Scientist: The target is a DUF1540 domain-containing protein from Eubacteriales.

Target sequence: MVYLDCAQYDCCHNKAGACYLGSIKVHHAGEKDAVCSSYRCNESVGNVATDNAPATVETEVRCDDKGCKYLEGRACCADHVCIDECGCGPKCTTRKTARQSRS

Starting binder sequence: SNREGRRILRRRFRLFYRTLKKPVSAKKIKLLGKHVIEQYEMMKKMKFSKKEIIIYFKILSLFKKAKISPKTKKRILKLLNEMIKLLKKQ

Modelled complex:
């Protein structure tokens, strides 16, 4: 479980930068990018519940980017994950290679 | 806790700032306004200073305008930056 900030504001799961889906999938997109595949454009899908949402939520991030230092098994263990809008889809900008972290 | 909640909100205001600072369409600015209003509903249950509340109301007021001119956008960005600074100070 991580704290997540997402700038893909047109996603139906996005409420003020938080993701209320509970669990998202992030895929290594055939290049150096790690992209959220749980994104749903608000204009083309049904709405999530808009009830009283807590001010802070944690999100499960399931990821297949084996090159990322924050991946433990199939789950992200970073303290905080940031996802930004990108032409290739909502992109994880927290991703960091394990080799770069070698001191 | 209130300190952790303030850190989270500070990051979310920075996210609004970075998104709005880019060249964005009027449609996207309206979308951002909806998210800022939604965050207010979450924020008002937390303990905040009078100054933080005043600045937030100014931001909401500007986002509620029917049209957001480039001048209004600059003013929103300045107020967002001020809120970010206040949330850092506790």
């Amino acid at each position: 479980m991580v704290y997540l900030d997402c700038a893909q504001y047109d996603c139906c799961h996005n409420k003020a930068g938080a993701c209320y889906l509970g669990s998202i999938k992030v895929h290594h997109a055939g290049e150096k990018d790690a992209v959220c595949s749980s994104y749903r454009c608000n204009e083309s899908v049904g709405n999530v519940a808009t009830d009283n949402a807590p001010a802070t939520v944690e999100t499960e991030v399931r990821c297949d980017d084996k090159g990322c230092k924050y991946l433990e098994g199939r789950a992200c263990c970073a303290d905080h994950v940031c996802i930004d809008e990108c032409g290739c889809g909502p992109k994880c900008t927290t991703r960091k290679t394990a080799r770069q972290s070698r001191s | 806790s209130n300190r952790e909640g303030r850190r989270i909100l500070r990051r979310r205001f920075r996210l609004f700032y970075r998104t709005l600072k880019k060249p964005v369409s009027a449609k996207k600015i309206k979308l951002l306004g909806k998210h800022v209003i939604e965050q207010y509903e979450m924020m008002k249950k937390m303990k905040f200073s009078k100054k933080e509340i005043i600045i937030y109301f100014k931001i909401l007021s500007l986002f509620k305008k029917a049209k957001i001119s480039p001048k209004t956008k600059k003013r929103i960005l300045k107020l967002l930056n001020e809120m970010i600074k206040l949330l850092k100070k506790q």

All structures and binding outcomes here are computed predictions, with no measurements behind them.

What does E4S/R12V/F16D, in the binder's first helix, do?

Colleague: Predicted binding is much weaker, and the design has no reliable pose. In the starting binder, Arg12 forms a salt bridge with target Asp5 and a hydrogen bond to the backbone of target Ala55, while Phe16 rests against target Tyr9 and Ala16. Valine cannot make those polar bonds, and aspartate puts a charge where a ring sat. Either could be costly, and the binder's Glu4, which only grazes target Tyr3, changes too.

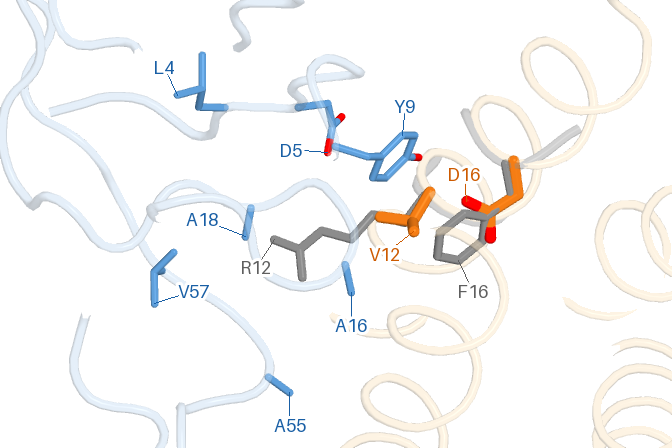
R12V and F16D, overlaid on the earlier pose near target Asp5, Tyr9, Ala16 and Ala55, with old side chains gray, new ones orange and target residues blue. In every panel, a dashed line is a polar contact in that particular model; only those that persist from model to model count as bonds in the text.

Scientist: What about Q39G, in the second helix?

Colleague: It gives stronger predicted binding and becomes the parent sequence. The binder's Gln39 lay against target Ala16, which glycine hardly reaches. Elsewhere, binder Arg12 gains a hydrogen bond to the Ala16 backbone, Thr19 gains one to target Tyr9, and Met46 meets target Ala55, although Leu15 loses touch with Tyr9. Perhaps a polar glutamine is a poor neighbor for alanine's methyl group, and removing it lets the helices settle differently.

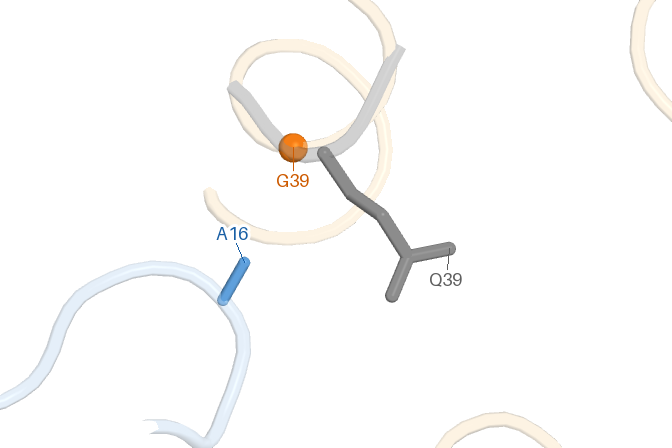
Q39G beside target Ala16.

Scientist: How does E38D/G39L fare on that new parent?

Colleague: Here predicted binding is far weaker. Binder Glu38 had a salt bridge with target Lys15, and the shorter aspartate merely lies against that lysine. Leucine restores packing on target Ala16, but binder Met42 comes away from target Lys15 and Ala55. The pair may disturb how the second helix sits, though this design cannot separate their effects.

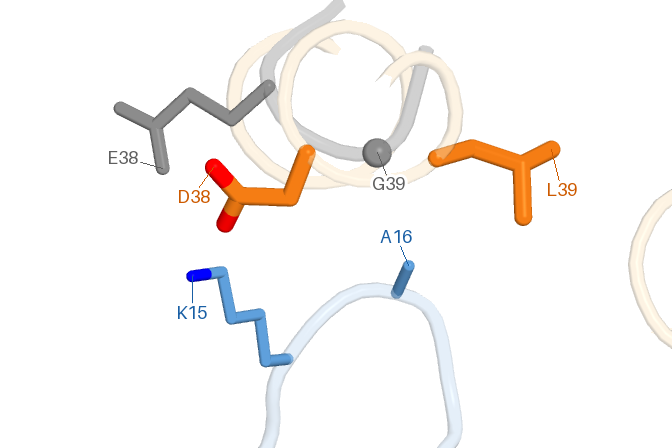
E38D and G39L with target Lys15 and Ala16.

Scientist: And R12P/R18Y, in the first helix?

Colleague: Predicted binding drops sharply, with no dependable placement on the target. In the parent sequence, Arg12 pairs with target Asp5, bonds to the Ala16 backbone and lies across Gly17 and Ala18. Proline gives up that reach and tends to break helices. Binder Arg18 only brushes target Cys82, so I suspect the proline more, without being able to clear the tyrosine.

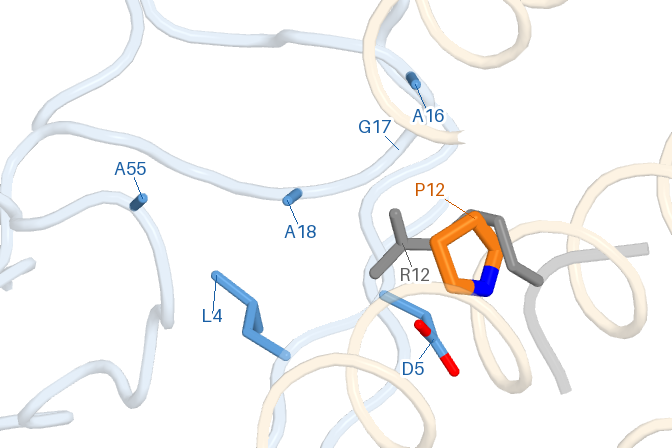
R12P near target Asp5, Ala16, Gly17 and Ala18.

Scientist: What happens with R12E/M42I?

Colleague: The result is much weaker predicted binding and no trustworthy pose. Glutamate reverses the charge facing target Asp5, probably turning attraction into repulsion. In the second helix, binder Met42 had fitted against target Lys15, Tyr20 and Ala55, and a shorter, branched isoleucine may not follow that surface as flexible methionine can.

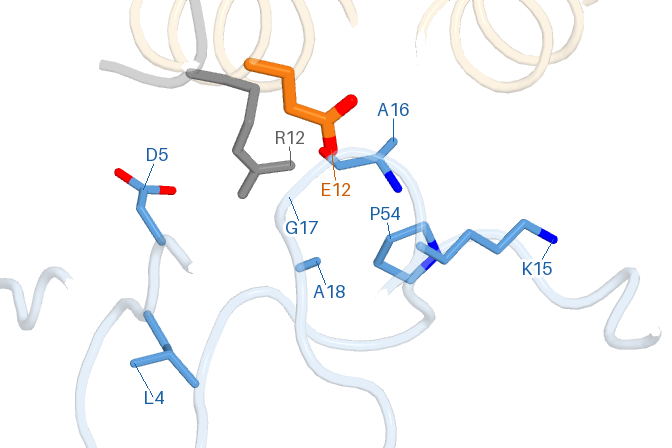
R12E near target Asp5, Ala16, Gly17 and Ala18.

Scientist: How does F16L/T19V/G39L compare?

Colleague: Predicted binding is about the same, so the parent sequence stays. Binder Leu16 still meets target Tyr9 but no longer Ala16, a residue that the new Leu39 contacts. Val19 also keeps against Tyr9, though without threonine's hydroxyl it cannot hydrogen bond to it. Target Asp84 trades a salt bridge with binder Lys22 for one with Arg18. Gains and losses may cancel, and the rim around Tyr9 seems to accept these nonpolar replacements.

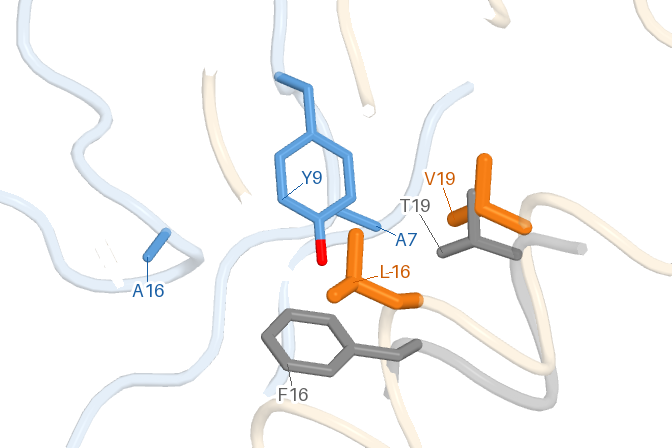
T19V and F16L with target Ala7, Tyr9 and Ala16.

Scientist: What comes of R11S/E38Y/K45R?

Colleague: It makes predicted binding far weaker, and the complex cannot be placed with confidence. The binder's Arg11 makes a salt bridge with target Asp5 and a hydrogen bond with target His80, and serine is uncharged and much shorter. Tyrosine also removes the charge that binder Glu38 offered target Lys15. K45R keeps its charge at a position that only skims target Asp51 to Ala53, so the lost salt bridges are the likelier causes.

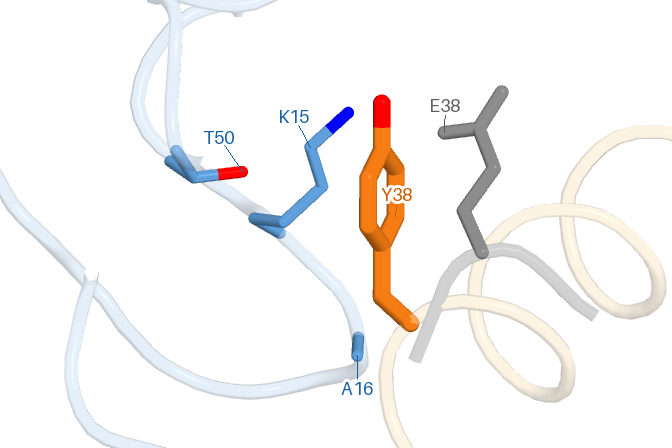
E38Y overlaid on the earlier pose, near target Lys15, Ala16 and Thr50.

Scientist: And E4D/L15F?

Colleague: Again predicted binding is much weaker, with no convincing pose. Binder Leu15, in the first helix, nestles against target Asp5, Cys6 and Ala7, where a strand turns into a loop. A broad, rigid phenylalanine ring may not fit there. E4D looks milder, since it only shortens an acid that scarcely meets target Tyr3, but it is not tested alone.

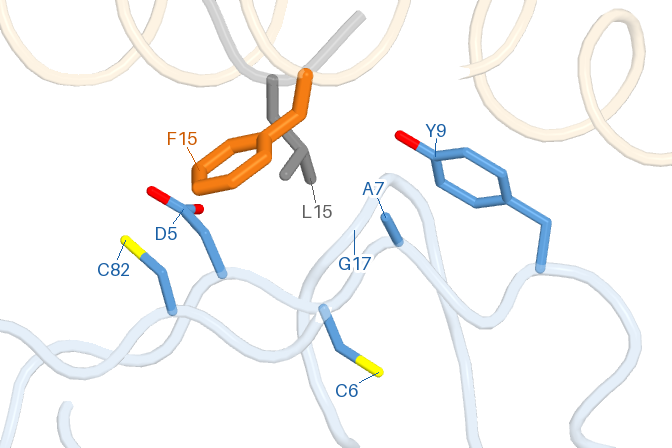
L15F near target Asp5, Cys6, Ala7 and Tyr9.

Scientist: What does L15Q/H35L give?

Colleague: A large fall in predicted binding, and no settled position for the binder. Its His35, in the second helix, hydrogen bonds to the backbone of target Tyr9 and Ala16 and also touches Asn14 and Lys15. Leucine has no polar side-chain atoms to satisfy that loop backbone. Glutamine meanwhile puts an amide into the spot that binder Leu15 filled, so each position plausibly gets the opposite of the chemistry it needs.

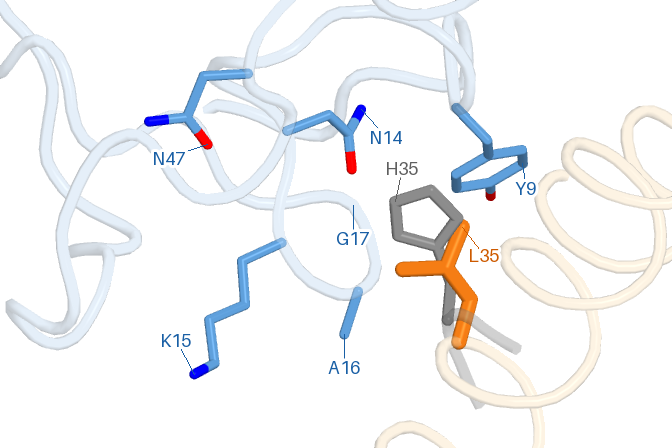
H35L among target Tyr9, Asn14, Lys15 and Ala16.

Scientist: What about E38D by itself?

Colleague: Predicted binding is essentially unchanged, and the parent sequence is kept. The shorter acid loses the salt bridge and hardly reaches target Lys15, and binder Met42 leaves target Ala55. That salt bridge therefore seems dispensable. It also suggests that the setback with E38D/G39L came from the leucine or from the combination.

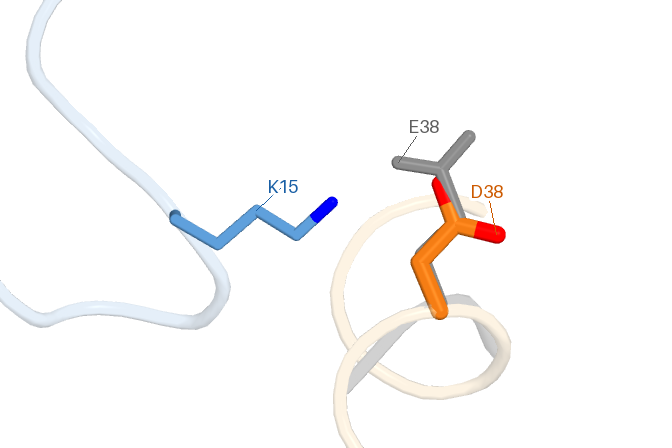
E38D beside target Lys15.

Scientist: And L32K, also in the second helix?

Colleague: That substitution alone leaves predicted binding far weaker, without a credible pose. Binder Leu32 is one of the side chains surrounding target Tyr9. Lysine trades a branched nonpolar surface for a flexible chain with a charged tip, which probably covers the ring poorly and is costly to shield from water.

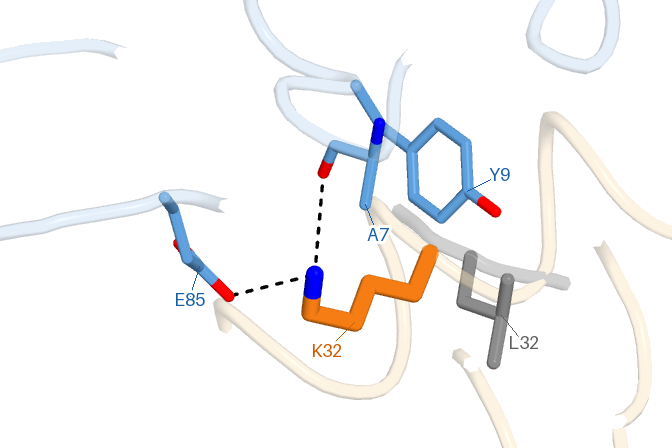
L32K near target Ala7, Tyr9 and Glu85.

Scientist: How does E4L/E38D/G39L turn out?

Colleague: Predicted binding is stronger, and this design becomes the parent sequence. Where binder Glu4 only grazed target Tyr3, leucine sits against both Tyr3 and Thr56. Binder Asp38 and Leu39 rest on target Lys15 and Ala16, as they did in E38D/G39L. That pair alone was predicted to bind much more weakly, so E4L makes the difference in this background. A nonpolar side chain probably secures the start of the first helix against the tyrosine ring, even though the hydrogen bonds from binder Arg12 to target Ala16 and from binder Thr19 to target Tyr9 disappear.

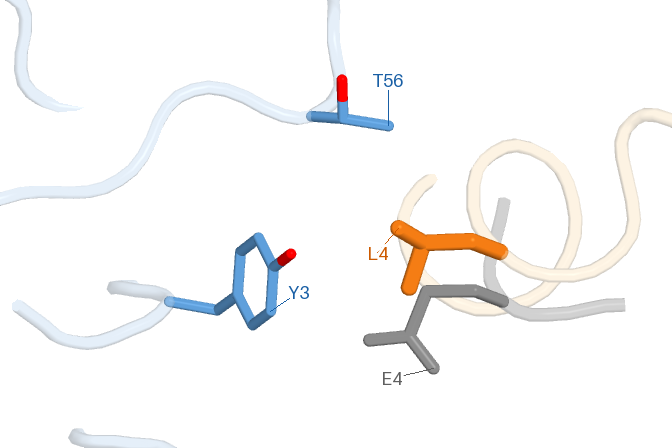
E4L with target Tyr3 and Thr56.

Scientist: What follows from L4M/L39F?

Colleague: Stronger predicted binding, so both substitutions are carried into the parent sequence. Binder Met4 keeps the contact with target Tyr3 but not Thr56, and Phe39 takes over on target Ala16. Those direct contacts do not explain the gain. It may come from small shifts elsewhere: binder Arg12 now hydrogen bonds to the backbone of target Ala55, the backbone of binder Phe16 bonds to target Tyr9, and binder Lys45 meets target Asn52. Neither substitution can be credited separately.

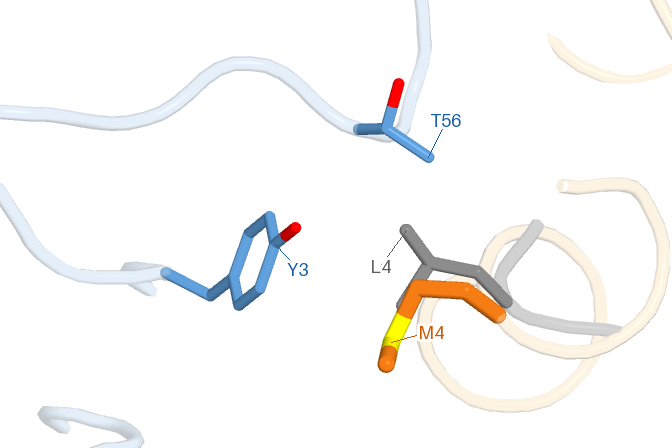
L4M with target Tyr3 and Thr56.

Scientist: And L15F/F16R/K45E on top of that?

Colleague: Predicted binding becomes much weaker, and the pose is uncertain. Phenylalanine again replaces the leucine fitted against target Asp5 to Ala7, while arginine puts a charge where binder Phe16 covered target Tyr9. Binder Lys45 donated a hydrogen bond to the backbone of target Asn52, which glutamate cannot do, and the acid may also be repelled by target Asp51. Any of these could contribute.

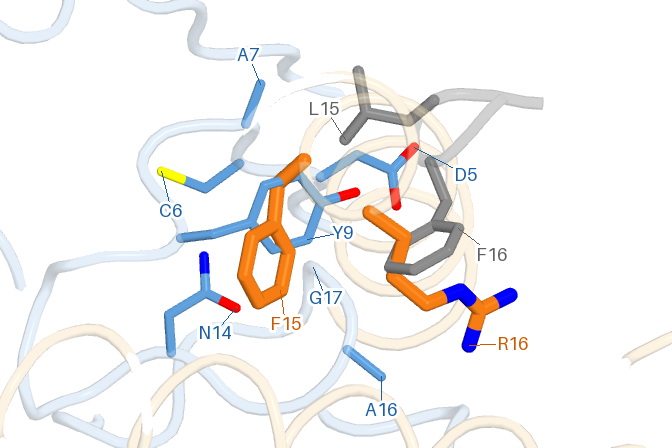
L15F and F16R overlaid on the earlier pose, near target Asp5, Cys6, Ala7 and Tyr9.

Scientist: What is the effect of R12K/L31H/M42K?

Colleague: Far weaker predicted binding, with no reliable arrangement of the complex. Lysine keeps the charge of binder Arg12 but lacks the broad guanidinium group, so it may not link target Asp5 with the backbone of Leu4 and Ala55. The other substitutions make nonpolar contacts polar: binder Leu31 lay on target Tyr9 and Asp10, and Met42 on target Ala16, Tyr20 and Ala55. We cannot tell whether lysine alone would serve at position 12.

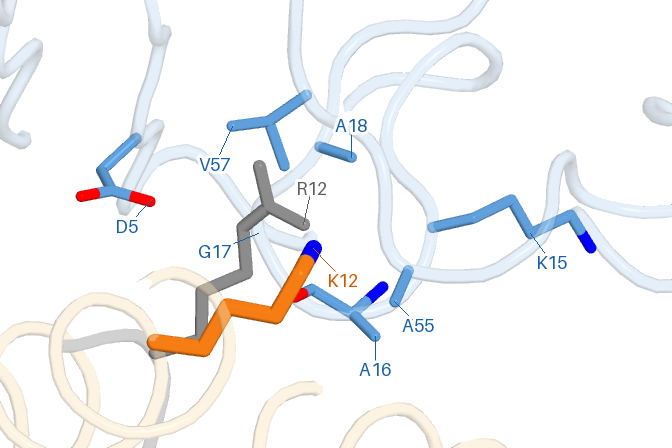
R12K near target Asp5, Gly17, Ala18 and Ala55.

Scientist: How about I8Y/H35K?

Colleague: This design is predicted to bind much more weakly. In the first helix, Ile8 met target Tyr3, Ala55 and Thr56, whereas the larger tyrosine leaves Tyr3 and reaches Ala18 and Val57. Binder Lys35 bonds to the backbone of target Asn14 in place of histidine's bonds to Tyr9 and Ala16. Binder Arg12 also loses its bond to target Ala55. The new contacts apparently do not make up for the original fit.

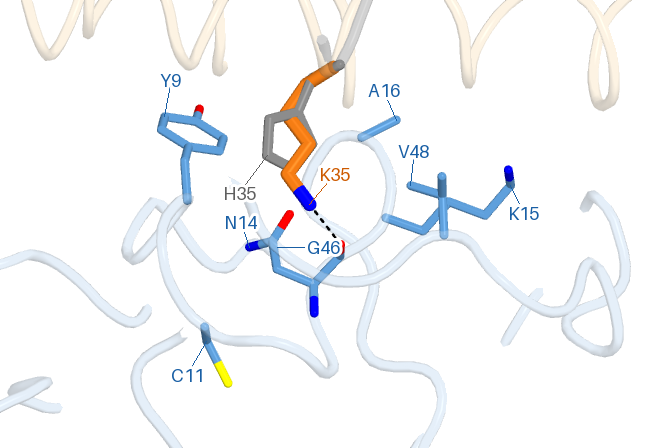
H35K among target Tyr9, Asn14, Lys15 and Ala16.

Scientist: And I8V/R12Y?

Colleague: Predicted binding weakens greatly, and no clear pose emerges. Valine trims the binder side chain lying between target Tyr3 and Thr56, while tyrosine removes the positive charge facing target Asp5. Every replacement of binder Arg12 so far accompanies a large predicted loss, which points to that arginine, though it never changes alone.

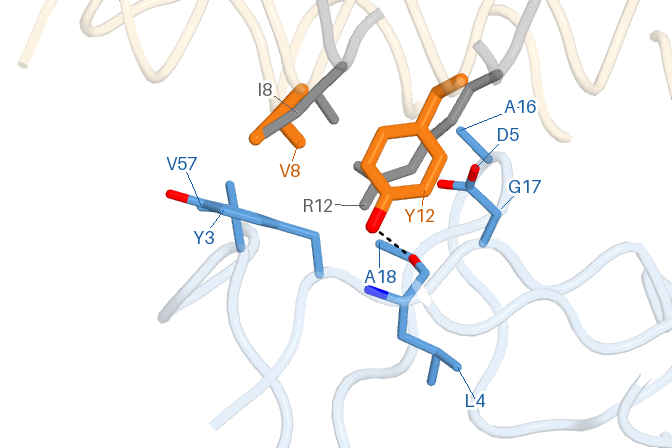
R12Y and I8V near target Tyr3, Asp5, Gly17 and Ala18.

Scientist: What does M4E/L15Y/L31I do?

Colleague: It has much weaker predicted binding and lacks a dependable pose. Glutamate returns to binder position 4, giving up methionine's nonpolar contact with target Tyr3. Tyrosine is another bulky ring in place of binder Leu15, and isoleucine reshapes the surface that Leu31 presents to target Tyr9 and Asp10. Crowding at position 15 would fit the phenylalanine designs, but remains an inference.

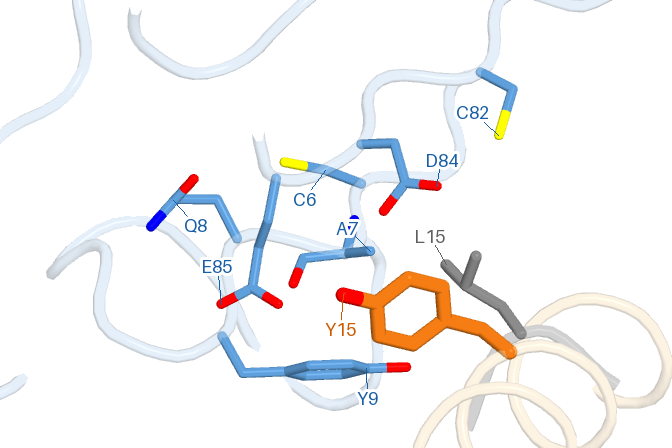
L15Y overlaid on the earlier pose, near target Cys6, Ala7, Tyr9 and Cys82.

Scientist: And L31K?

Colleague: Predicted binding is far weaker. Binder Leu31 packed against target Tyr9 and Asp10, but lysine keeps no lasting contact with the target, despite the nearby acid. Further off, binder Leu9 and Arg12 lose target Ala55, and binder Met42 loses target Ala16. Leucine's nonpolar shape seems to help seat the whole binder in a way that an added charge cannot.

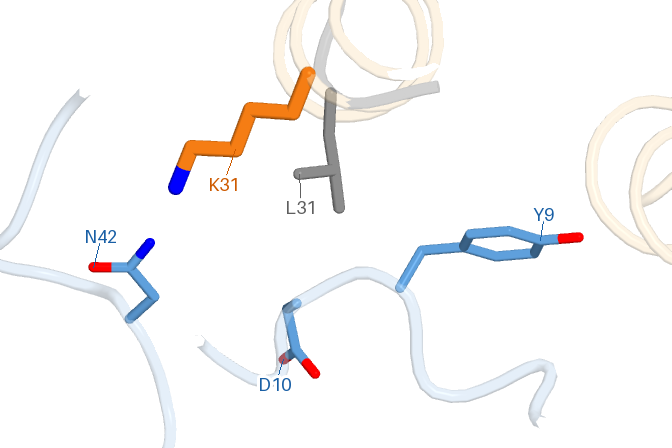
L31K near target Tyr9, Asp10 and Asn42.

Scientist: Which design is best overall?

Colleague: The one from L4M/L39F, which differs from the start by E4M/E38D/Q39F. Its predicted binding is much stronger than the starting binder's, and its interface is modelled with confidence.

Its sequence is: SNRMGRRILRRRFRLFYRTLKKPVSAKKIKLLGKHVIDFYEMMKKMKFSKKEIIIYFKILSLFKKAKISPKTKKRILKLLNEMIKLLKKQ

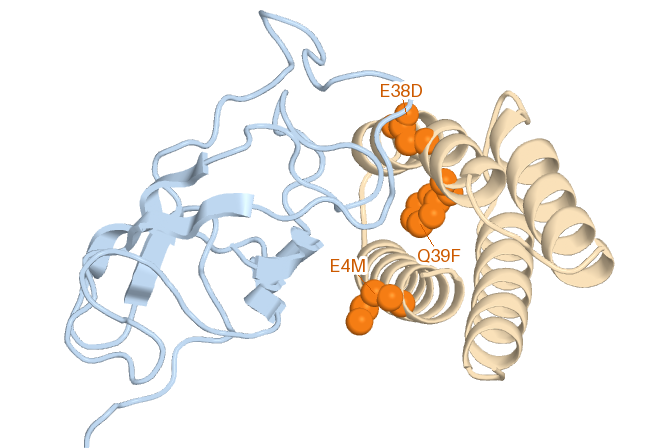
The whole final complex, with the target pale blue, the binder pale orange and the side chains that differ from the start as orange spheres.

Scientist: So what does this target want from a binder?

Colleague: The predictions favor nonpolar cover around target Tyr9. The evidence is clearest for binder Leu31 and Leu32, where a lysine at either is enough for a large predicted loss. Binder positions 16 and 19 complete that cover and accept leucine and valine in one combination.

They also favor keeping binder Arg11 and Arg12 at target Asp5, His35 bonded to the target's loop backbone, Leu15 against target Asp5 to Ala7, and Ile8 and Met42 by target Ala55, although the evidence for these comes from combined substitutions. Binder position 4 does better with leucine or methionine against target Tyr3. Position 38 can spare its salt bridge, and position 39 depends on its context, with glycine, leucine and phenylalanine each appearing in an improved design.

The changes to avoid, on these predictions, are charges in the Tyr9 patch, aromatic rings at binder position 15, and replacements that give up the polar bonds of the arginines or His35.